Researcher: This site mixes acidic and basic side chains with nonpolar patches, so an antibody has to complement one charge without crowding a like charge nearby. The target is a CHC2 zinc finger domain-containing protein from Pelagicoccus sp. SDUM812002.

Target sequence: MGKYVNKDSVLRIKKAVEICDHIQSQFPLRRDGELLRGCSPFCGDPRNQCLAVDRTKQRFRCERTGIAGDVIEFEMRSNGIEFVEAVEMLALEYDVYIEYGRTRGFENRRRLNRQ

Starting antibody Fv, numbered sequentially along each chain: VH: QVQLQQSGAELVKPGASVKLSCKASGYNFDYDIIYWVKQRPGQGLEWIGEIFTFDDDTNFNEKFKSKATLTVDKSSSTAYMQLSSLTSEDSAVYYCTRGPPLNYWGQGTLVTVSA VL: DIQMTQSPASLSVSVGETVTITCRASENINGAVAWYQQKQGKSPQLLVYAASELADGVPSRFSGSGSGTQYSLKINSLQSEDFGSYYCQHTYSDRYTFGGGTKLEIK

Predicted complex (target, then binder):
């Protein structure tokens, strides 16, 4: 029985979080043409620059493993956490309002409080 | 358990279209990437393309851009691939898979194009 | 696109032997290689990713190696359940390509 975060909340997260700046806050990245590159947390060779981050597409790729996605996928994979937890961590870090899905009956939507 | 359950075998005529389905269970389909792979009888594997289930973003092998259309229905946790203008070259088993790494595969759907 | 040339196309071996399958990329792919096993009538299953990382649940008799353009999958002490086809795949870019496959048969 897991929480459900609605699509609008996920879109708010993706608008609020710039993937290159977010990843660069945790992992060194260098400019390489249109991309930023650094050592991938997903592969076992720290000397390879196999993490590629695309500012235009707002996506990352680990070239060695094929692991790829947006900033939410990055949080899931790099921290070993599930989708809802990754959204909640990003919402807290970037002060983004999120809404949980409706439950059965007349229950009101639950919200992550910014207080 | 993560499972990908594909639709049953299809027998279709040249020039027609077919829509294959891939139903996901055991994980959160709303934030996933589904890959499609072709295997002709007695031949190897060919990557067709991928679809990001959250926003329907797609990436294709150039060979298949005009042949395949990828869609998702999040309410049924199902990915779809439509193949158009079928010829005998489209007779193959088609797999859906998720990852990366690609460690969960559907059972495959056989498509036979016969006059 | 990066081409993956896999050899041999087929191999007939006995249980207990050691098998090596090779895959050559048309350009340097810096270890971005995965290997799959496909038993007859079944879906592919991941064995190795990132050239040498063993997937969960894969027996230690399987190993991957290589660098640059040359990569290998090795099966030590072949078991009866290891028959089937094997495929390499590059993961270097968002344009994935598989090798042509190697069919492994019991002698």
């Amino acid at each position: 029985m897991g929480k459900y975060v609605n699509k609008d909340s996920v879109l708010r997260i993706k608008k609020a979080v710039e993937i290159c700046d977010h990843i660069q806050s945790q992992f060194p990245l260098r400019r390489d043409g249109e991309l930023l590159r650094g050592c991938s947390p997903f592969c076992g060779d720290p000397r390879n620059q196999c993490l590629a981050v695309d500012r235009t597409k707002q996506r990352f790729r680990c070239e060695r493993t094929g692991i790829a996605g947006d900033v939410i996928e990055f949080e899931m994979r790099s921290n070993g956490i599930e989708f809802v937890e990754a959204v909640e961590m990003l919402a807290l870090e970037y002060d983004v309002y999120i809404e949980y899905g409706r439950t059965r009956g007349f229950e009101n939507r639950r919200r992550l409080n910014r207080q | 358990q993560v499972q990908l359950q594909q639709s049953g075998a299809e027998l279709v005529k040249p020039g027609a279209s077919v829509k294959l389905s891939c139903k996901a269970s055991g994980y959160n389909f709303d934030y996933d990437i589904i890959y499609w792979v072709k295997q002709r009888p007695g031949q190897g594997l060919e990557w067709i393309g991928e679809i990001f289930t959250f926003d329907d973003d797609t990436n294709f092998n150039e060979k298949f851009k005009s042949k395949a259309t990828l869609t998702v229905d999040k309410s049924s946790s199902t990915a779809y691939m439509q193949l158009s203008s079928l010829t005998s070259e489209d007779s193959a088993v088609y797999y859906c898979t998720r990852g990366p790494p690609l460690n969960y595969w559907g059972q495959g759907t056989l498509v036979t194009v016969s006059a | 696109d990066i081409q993956m040339t896999q050899s041999p196309a087929s191999l007939s071996v006995s249980v207990g032997e050691t098998v090596t399958i090779t895959c050559r990329a048309s350009e340097n792919i810096n270890g971005a290689v995965a290997w799959y096993q496909q038993k007859q009538g079944k879906s592919p299953q991941l064995l190795v990713y990132a050239a040498s990382e063993l997937a969960d649940g894969v027996p230690s008799r399987f190993s991957g190696s290589g660098s640059g353009t040359q990569y290998s999958l090795k099966i030590n002490s072949l078991q009866s359940e290891d028959f089937g086809s094997y495929y390499c795949q590059h993961t270097y870019s968002d344009r994935y390509t598989f090798g042509g496959g190697t069919k492994l048969e019991i002698k």

Modeller: All structures and binding outcomes here come from computation, not laboratory measurement.

Researcher: The first design combines heavy-chain Phe54Arg and light-chain Tyr96Arg. Phe54 rests on target Lys7, Val10 and Leu11, while Tyr96 hydrogen-bonds to target Arg61.

Modeller: It is predicted to bind worse than the start, and its placement is too uncertain to read contacts. Both arginines would face basic target residues, so repulsion is plausible, but neither can be blamed individually.

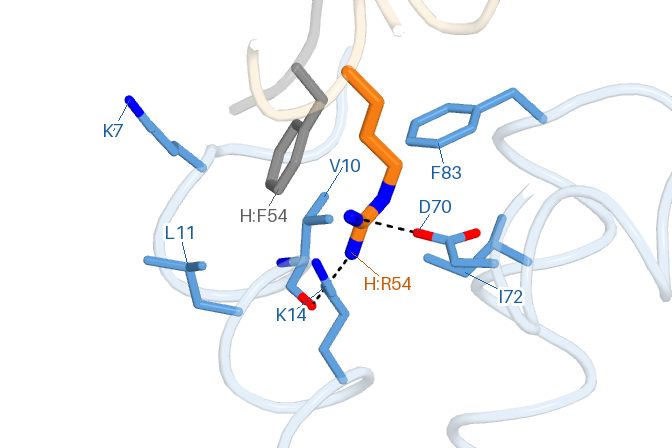
Heavy-chain Phe54Arg near target Lys7, Val10 and Leu11, with the old side chain gray, the new one orange and target residues blue. Only one of the repeated predictions is pictured each time, with dashes for its possible hydrogen bonds; a bond that most other predictions lack is treated as absent in the text.

Researcher: Back on the starting antibody, what about light-chain Tyr92Lys? The tyrosine lies against target Glu63.

Modeller: Predicted affinity is higher, making this the working design. Lysine keeps that contact and adds a salt bridge to Glu63, the likely source of the gain. Heavy-chain Phe52 also picks up target Arg59.

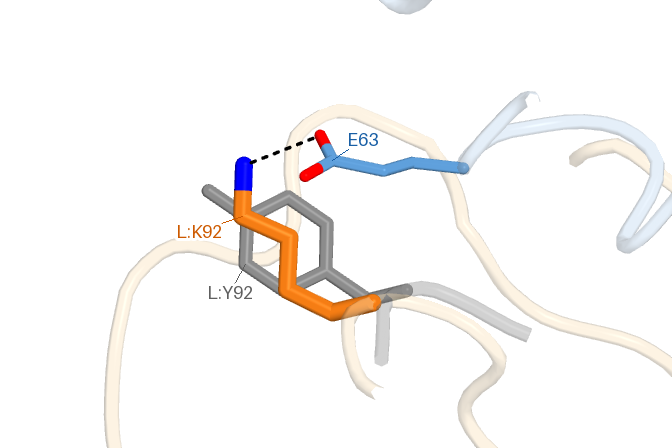
Light-chain Tyr92Lys beside target Glu63.

Researcher: Light-chain Asn30 hydrogen-bonds to the backbone of target Asn48 and, through its own backbone, to target Arg64. What does Asn30His do?

Modeller: It is predicted to weaken binding and is dropped. The Arg64 bond survives, but the Asn48 bond disappears, perhaps because the ring cannot reproduce the amide's geometry.

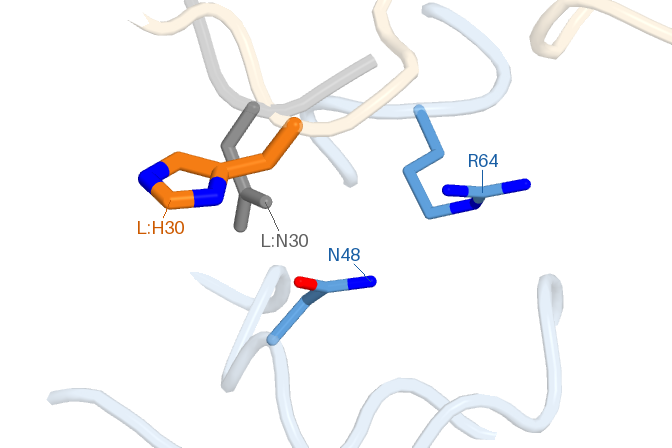
Light-chain Asn30His with target Asn48 and Arg64.

Researcher: Next is heavy-chain Tyr31Arg. The tyrosine hydrogen-bonds to target Asp70 and also touches Ile72, Glu73 and Phe83.

Modeller: This is expected to be a much stronger binder and becomes the working design. Arginine forms salt bridges with Asp70 and Glu73 while still touching Phe83, so a long cation seems to suit this acidic patch. The antibody also shifts, which may contribute: heavy-chain Glu50 pairs with target Arg61, and heavy-chain Phe54 leaves target Val10, Leu11 and Lys14.

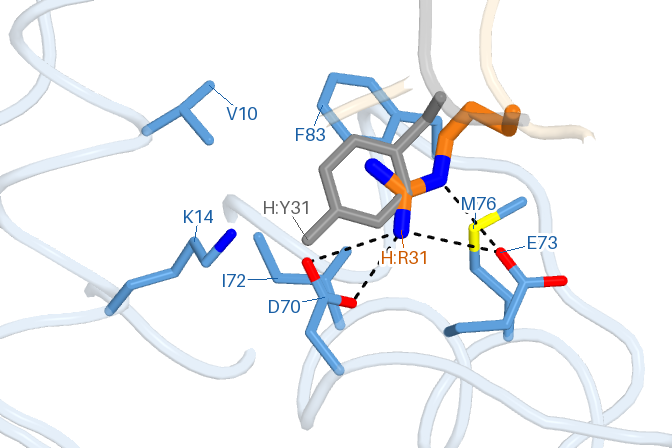
Heavy-chain Tyr31Arg among target Asp70, Ile72, Glu73 and Phe83.

Researcher: And light-chain Asp94Phe, where the aspartate only grazes target Arg61?

Modeller: Predicted affinity is about the same, so the working design stands. The ring lies against target Asp54, Arg59 and Arg61, but these added contacts bring no clear gain.

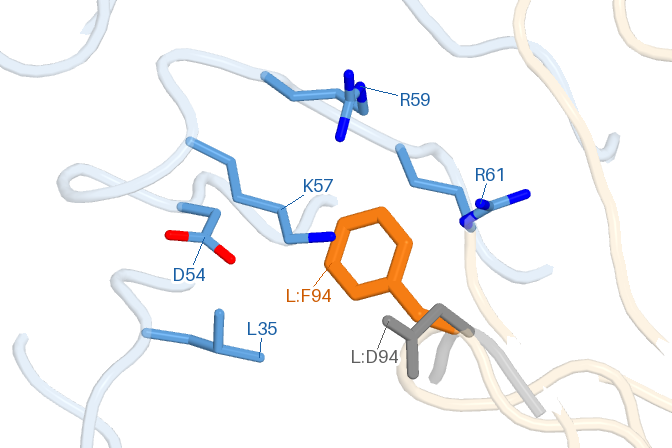
Light-chain Asp94Phe near target Asp54, Arg59 and Arg61.

Researcher: Light-chain Ala50 sits against target Arg64, their backbones hydrogen-bonded. How does Ala50Trp fare?

Modeller: It is predicted to bind far worse and is discarded. Tryptophan reaches target Asn48, Cys50, Glu63 and Arg64, but the backbone bonds from light-chain positions 50 and 30 to Arg64 are lost. Its bulk probably disturbs a close fit against this loop.

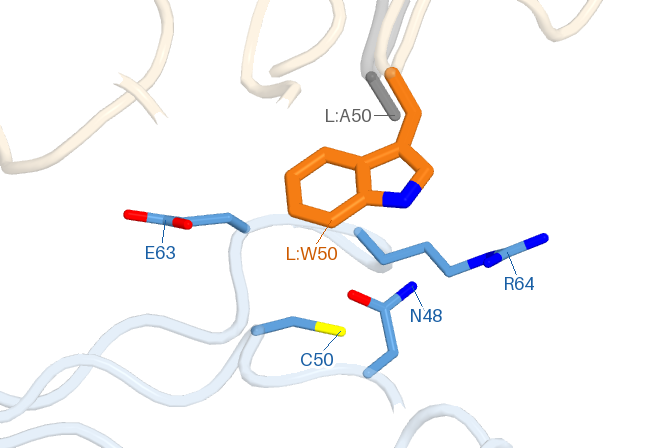
Light-chain Ala50Trp with target Asn48, Cys50, Glu63 and Arg64, the old binder laid onto the new pose.

Researcher: Consider light-chain Ser93Gly with Tyr96Phe. The serine's backbone bonds to target Glu63, and the tyrosine hydrogen-bonds to target Arg61.

Modeller: The pair is superior by the score and joins the working design. Glycine keeps the backbone bond, while phenylalanine rests against Arg61. Neither hydroxyl appears essential, though the contacts do not show which replacement helps.

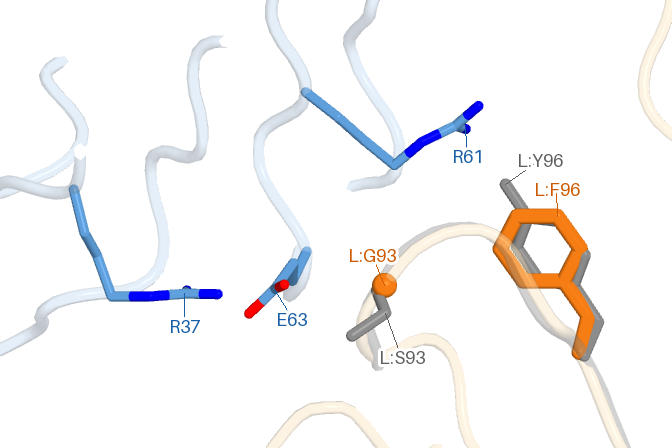
Light-chain Ser93Gly and Tyr96Phe near target Arg37, Arg61 and Glu63.

Researcher: Now heavy-chain Tyr35Arg comes with light-chain Asn30Gly, Ala50Leu and Gly93Pro. Tyr35 brushes target Arg61 and Gly66, Asn30 and Ala50 contact target Arg64, and Gly93 bonds through its backbone to target Glu63.

Modeller: Predicted affinity is far lower, with no reliable binding arrangement, so none is kept. Proline lacks a backbone NH, leucine may crowd the loop, and arginine may repel Arg61, but their effects cannot be separated.

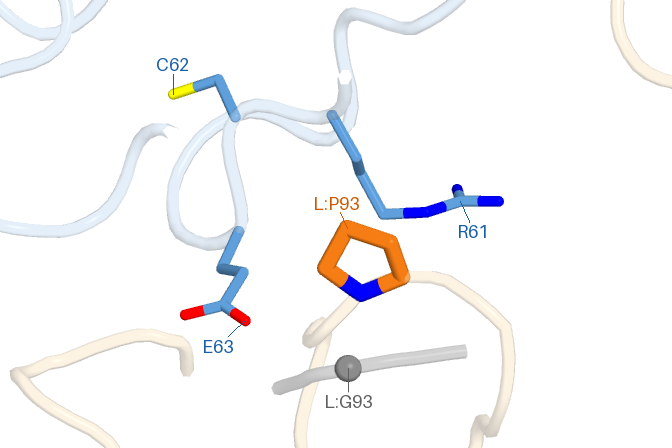
Light-chain Gly93Pro with target Arg61, Cys62 and Glu63, the variant laid onto the earlier design's pose.

Researcher: What about light-chain Gly31Lys? The glycine makes only slight contact with target Arg64.

Modeller: That design is inferior by the score and is set aside. Lysine lies along Arg64, and in this setting the added contact may not repay bringing positive charges together.

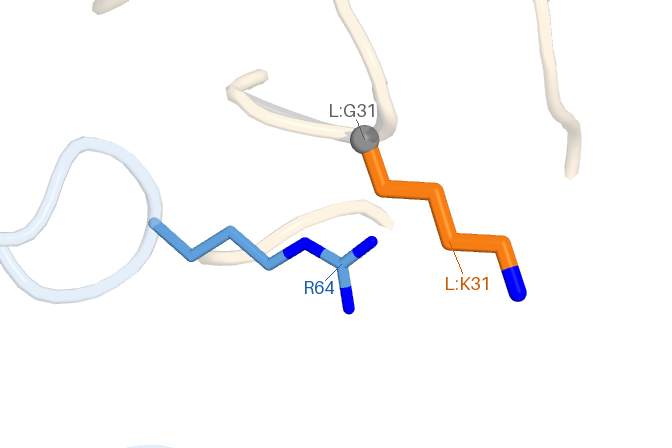
Light-chain Gly31Lys beside target Arg64.

Researcher: Another design combines heavy-chain Ile33Tyr and Pro100Gly with light-chain Gly31Lys and Asp94Phe. Ile33 touches target Ala68, and Pro100 touches target Gly66 and Ile67. Gly31 grazes target Arg64, while Asp94 has no consistent partner.

Modeller: Together they are predicted to strengthen binding, and all enter the working design. Tyr33 covers target Arg59, Ala68 and Gly69, while Phe94 spreads over target Leu35, Ala52, Asp54, Arg59, Phe60 and Arg61. Lys31 again meets Arg64, and Gly100 makes only light contact. Heavy-chain Glu50 switches from Arg61 to Arg59, and heavy-chain Arg31 loses its bridge to target Glu73.

Broader aromatic coverage of the strands may explain the gain, but no single replacement earns the credit. Neither Lys31 nor Phe94 helps alone in the earlier designs, so context may matter.

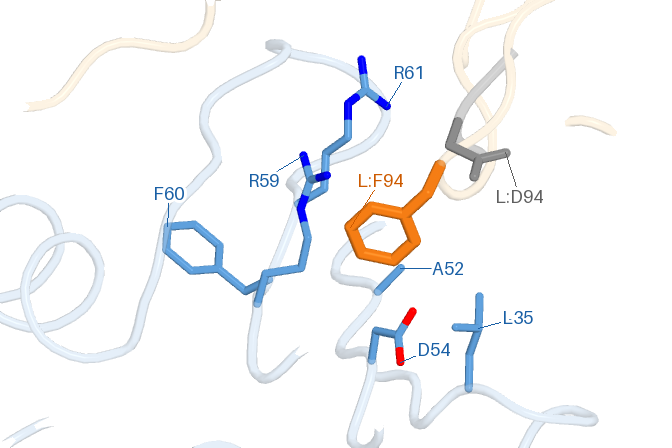
Light-chain Asp94Phe with target Leu35, Ala52, Asp54, Arg59, Phe60 and Arg61.

Researcher: Take heavy-chain Pro101Trp with light-chain Ala32Ser, Thr91Asp and Phe94Leu. Pro101 skims target Thr65, Ala32 touches target Glu63, Thr91 hydrogen-bonds to target Arg61 and Glu63, and Phe94 covers the strand patch.

Modeller: This is expected to be a much weaker binder and is not kept. Its position on the target is unresolved. An aspartate near Glu63, a bulky tryptophan or the loss of the ring could each contribute.

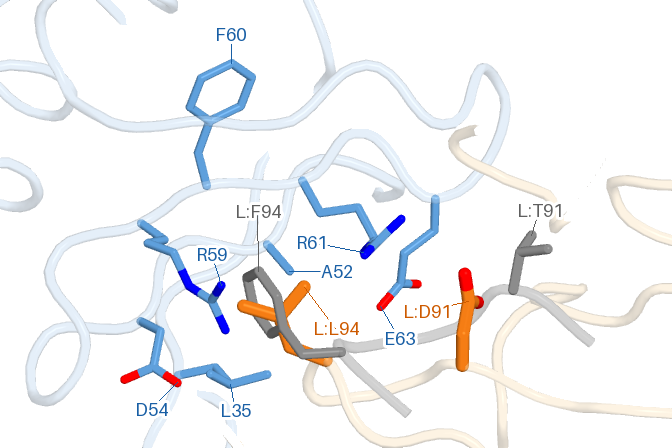
Light-chain Phe94Leu and Thr91Asp near target Leu35, Arg59, Arg61 and Glu63.

Researcher: What of heavy-chain Asp30Asn with light-chain Val33Leu? Neither original residue consistently touches the target.

Modeller: The score is essentially unchanged, as is the working design. The new residues also make no lasting contact, which probably explains the indifference despite small rearrangements elsewhere.

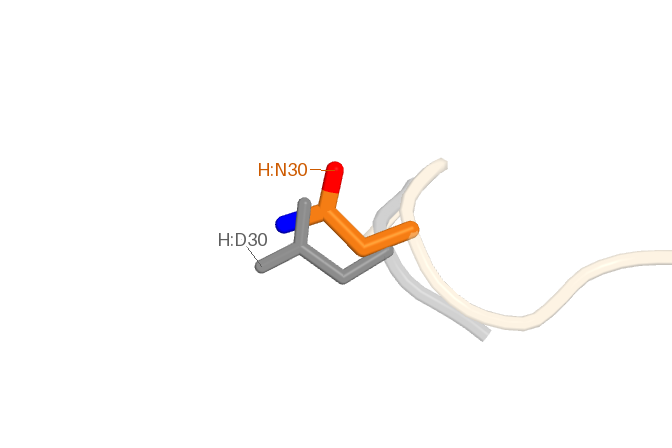
Heavy-chain Asp30Asn, with no target residue close enough to draw.

Researcher: Heavy-chain Phe54 now lies on target Lys7 and Val10, with a backbone bond to Lys7. What happens with Phe54Val?

Modeller: It is predicted to bind worse, so phenylalanine stays. Valine only brushes target Lys14 and Asp70 and seems too short to hold the helix. The antibody shifts, heavy-chain Arg31 trades target Asp70 for Glu73, and heavy-chain Glu50 loses its bridge to target Arg59.

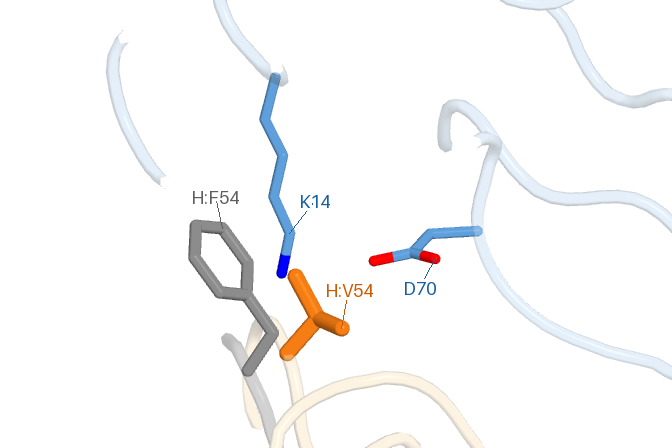
Heavy-chain Phe54Val with target Lys14 and Asp70, the old binder laid onto the new pose.

Researcher: And heavy-chain Asn103Asp, at a position with no regular target contact?

Modeller: Predicted binding is about level, and the replacement is not adopted. The aspartate finds no partner either, and the contact changes elsewhere have no evident net effect.

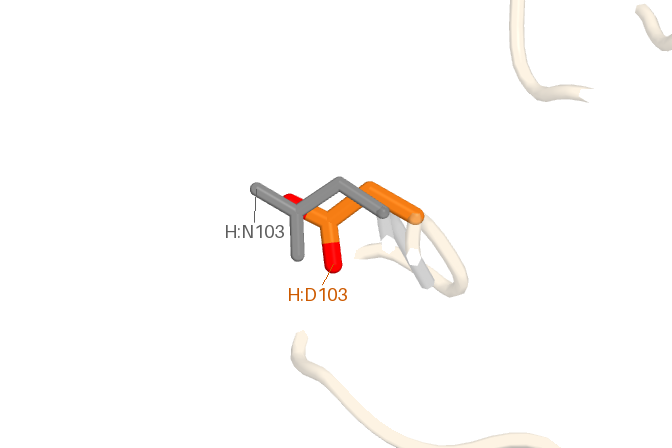
Heavy-chain Asn103Asp, with no target residue close enough to draw.

Researcher: Suppose heavy-chain Phe52Tyr accompanies Phe54Val. Phe52 touches target Asp70, and Phe54 holds target Lys7 and Val10.

Modeller: Predicted affinity is comparable to that of the working design, which stays. Valine again makes little contact, but tyrosine reaches target Arg59 and Gly69 and hydrogen-bonds to the Asp70 backbone. Since valine alone is inferior by the score, tyrosine appears to compensate, though it is untested by itself.

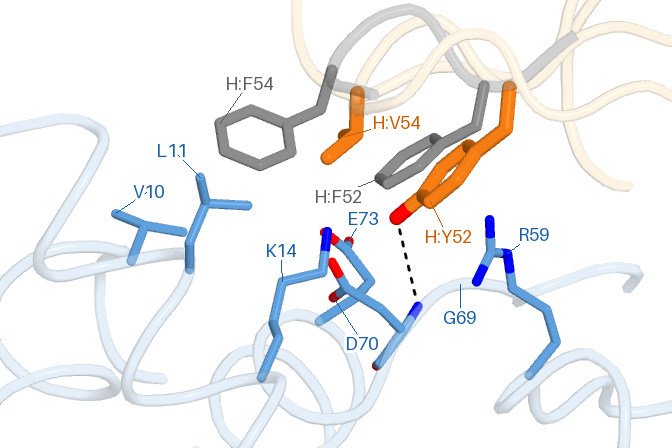
Heavy-chain Phe52Tyr and Phe54Val near target Lys14, Arg59, Gly69 and Asp70.

Researcher: Which design is best overall?

Modeller: The one carrying heavy-chain Tyr31Arg, Ile33Tyr and Pro100Gly with light-chain Gly31Lys, Tyr92Lys, Ser93Gly, Asp94Phe and Tyr96Phe. It is predicted to bind far better than the start, with a confidently modelled interface.

Its sequence: VH: QVQLQQSGAELVKPGASVKLSCKASGYNFDRDYIYWVKQRPGQGLEWIGEIFTFDDDTNFNEKFKSKATLTVDKSSSTAYMQLSSLTSEDSAVYYCTRGGPLNYWGQGTLVTVSA VL: DIQMTQSPASLSVSVGETVTITCRASENINKAVAWYQQKQGKSPQLLVYAASELADGVPSRFSGSGSGTQYSLKINSLQSEDFGSYYCQHTKGFRFTFGGGTKLEIK

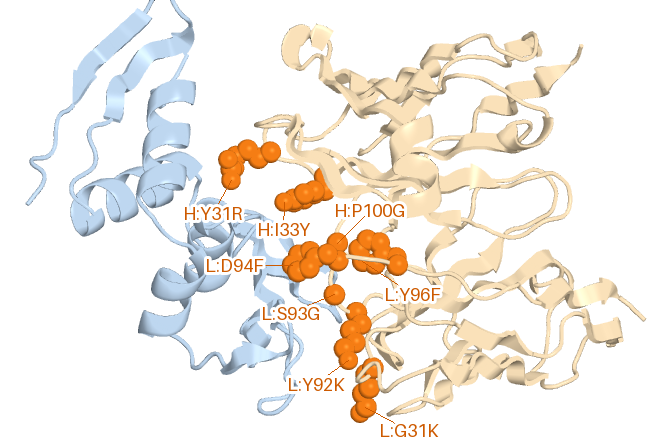
The final complex, with the target pale blue, the binder pale orange and side chains that differ from the start as orange spheres.

Researcher: What does this target want from a binder?

Modeller: The predictions favor cations facing its acidic patches: heavy-chain Arg31 at target Asp70, and light-chain Lys92 at target Glu63, although in the final model that lysine lacks its salt bridge and sits near target Arg37. Heavy-chain Glu50, Asp55 and Asp57 supply acidic partners for target Arg59, Lys14 and Lys57, respectively.

They also favor aromatic rings over the strands around target Arg59 and Arg61, from heavy-chain Tyr33 and light-chain Phe94 and Phe96, though these gains come only in combinations. Heavy-chain Phe54 covers the helix at target Lys7 and Val10. Around target Asn48, Glu63 and Arg64, the preference is for a close, hydrogen-bonded fit through light-chain Asn30, Ala50, Thr91 and Gly93.

The predictions argue against bulk at light-chain 50, histidine at light-chain 30 and shrinking heavy-chain 54 without compensation. New positive charges beside the target's basic residues call for caution, and extra contacts count for little if they cost the backbone hydrogen bonds.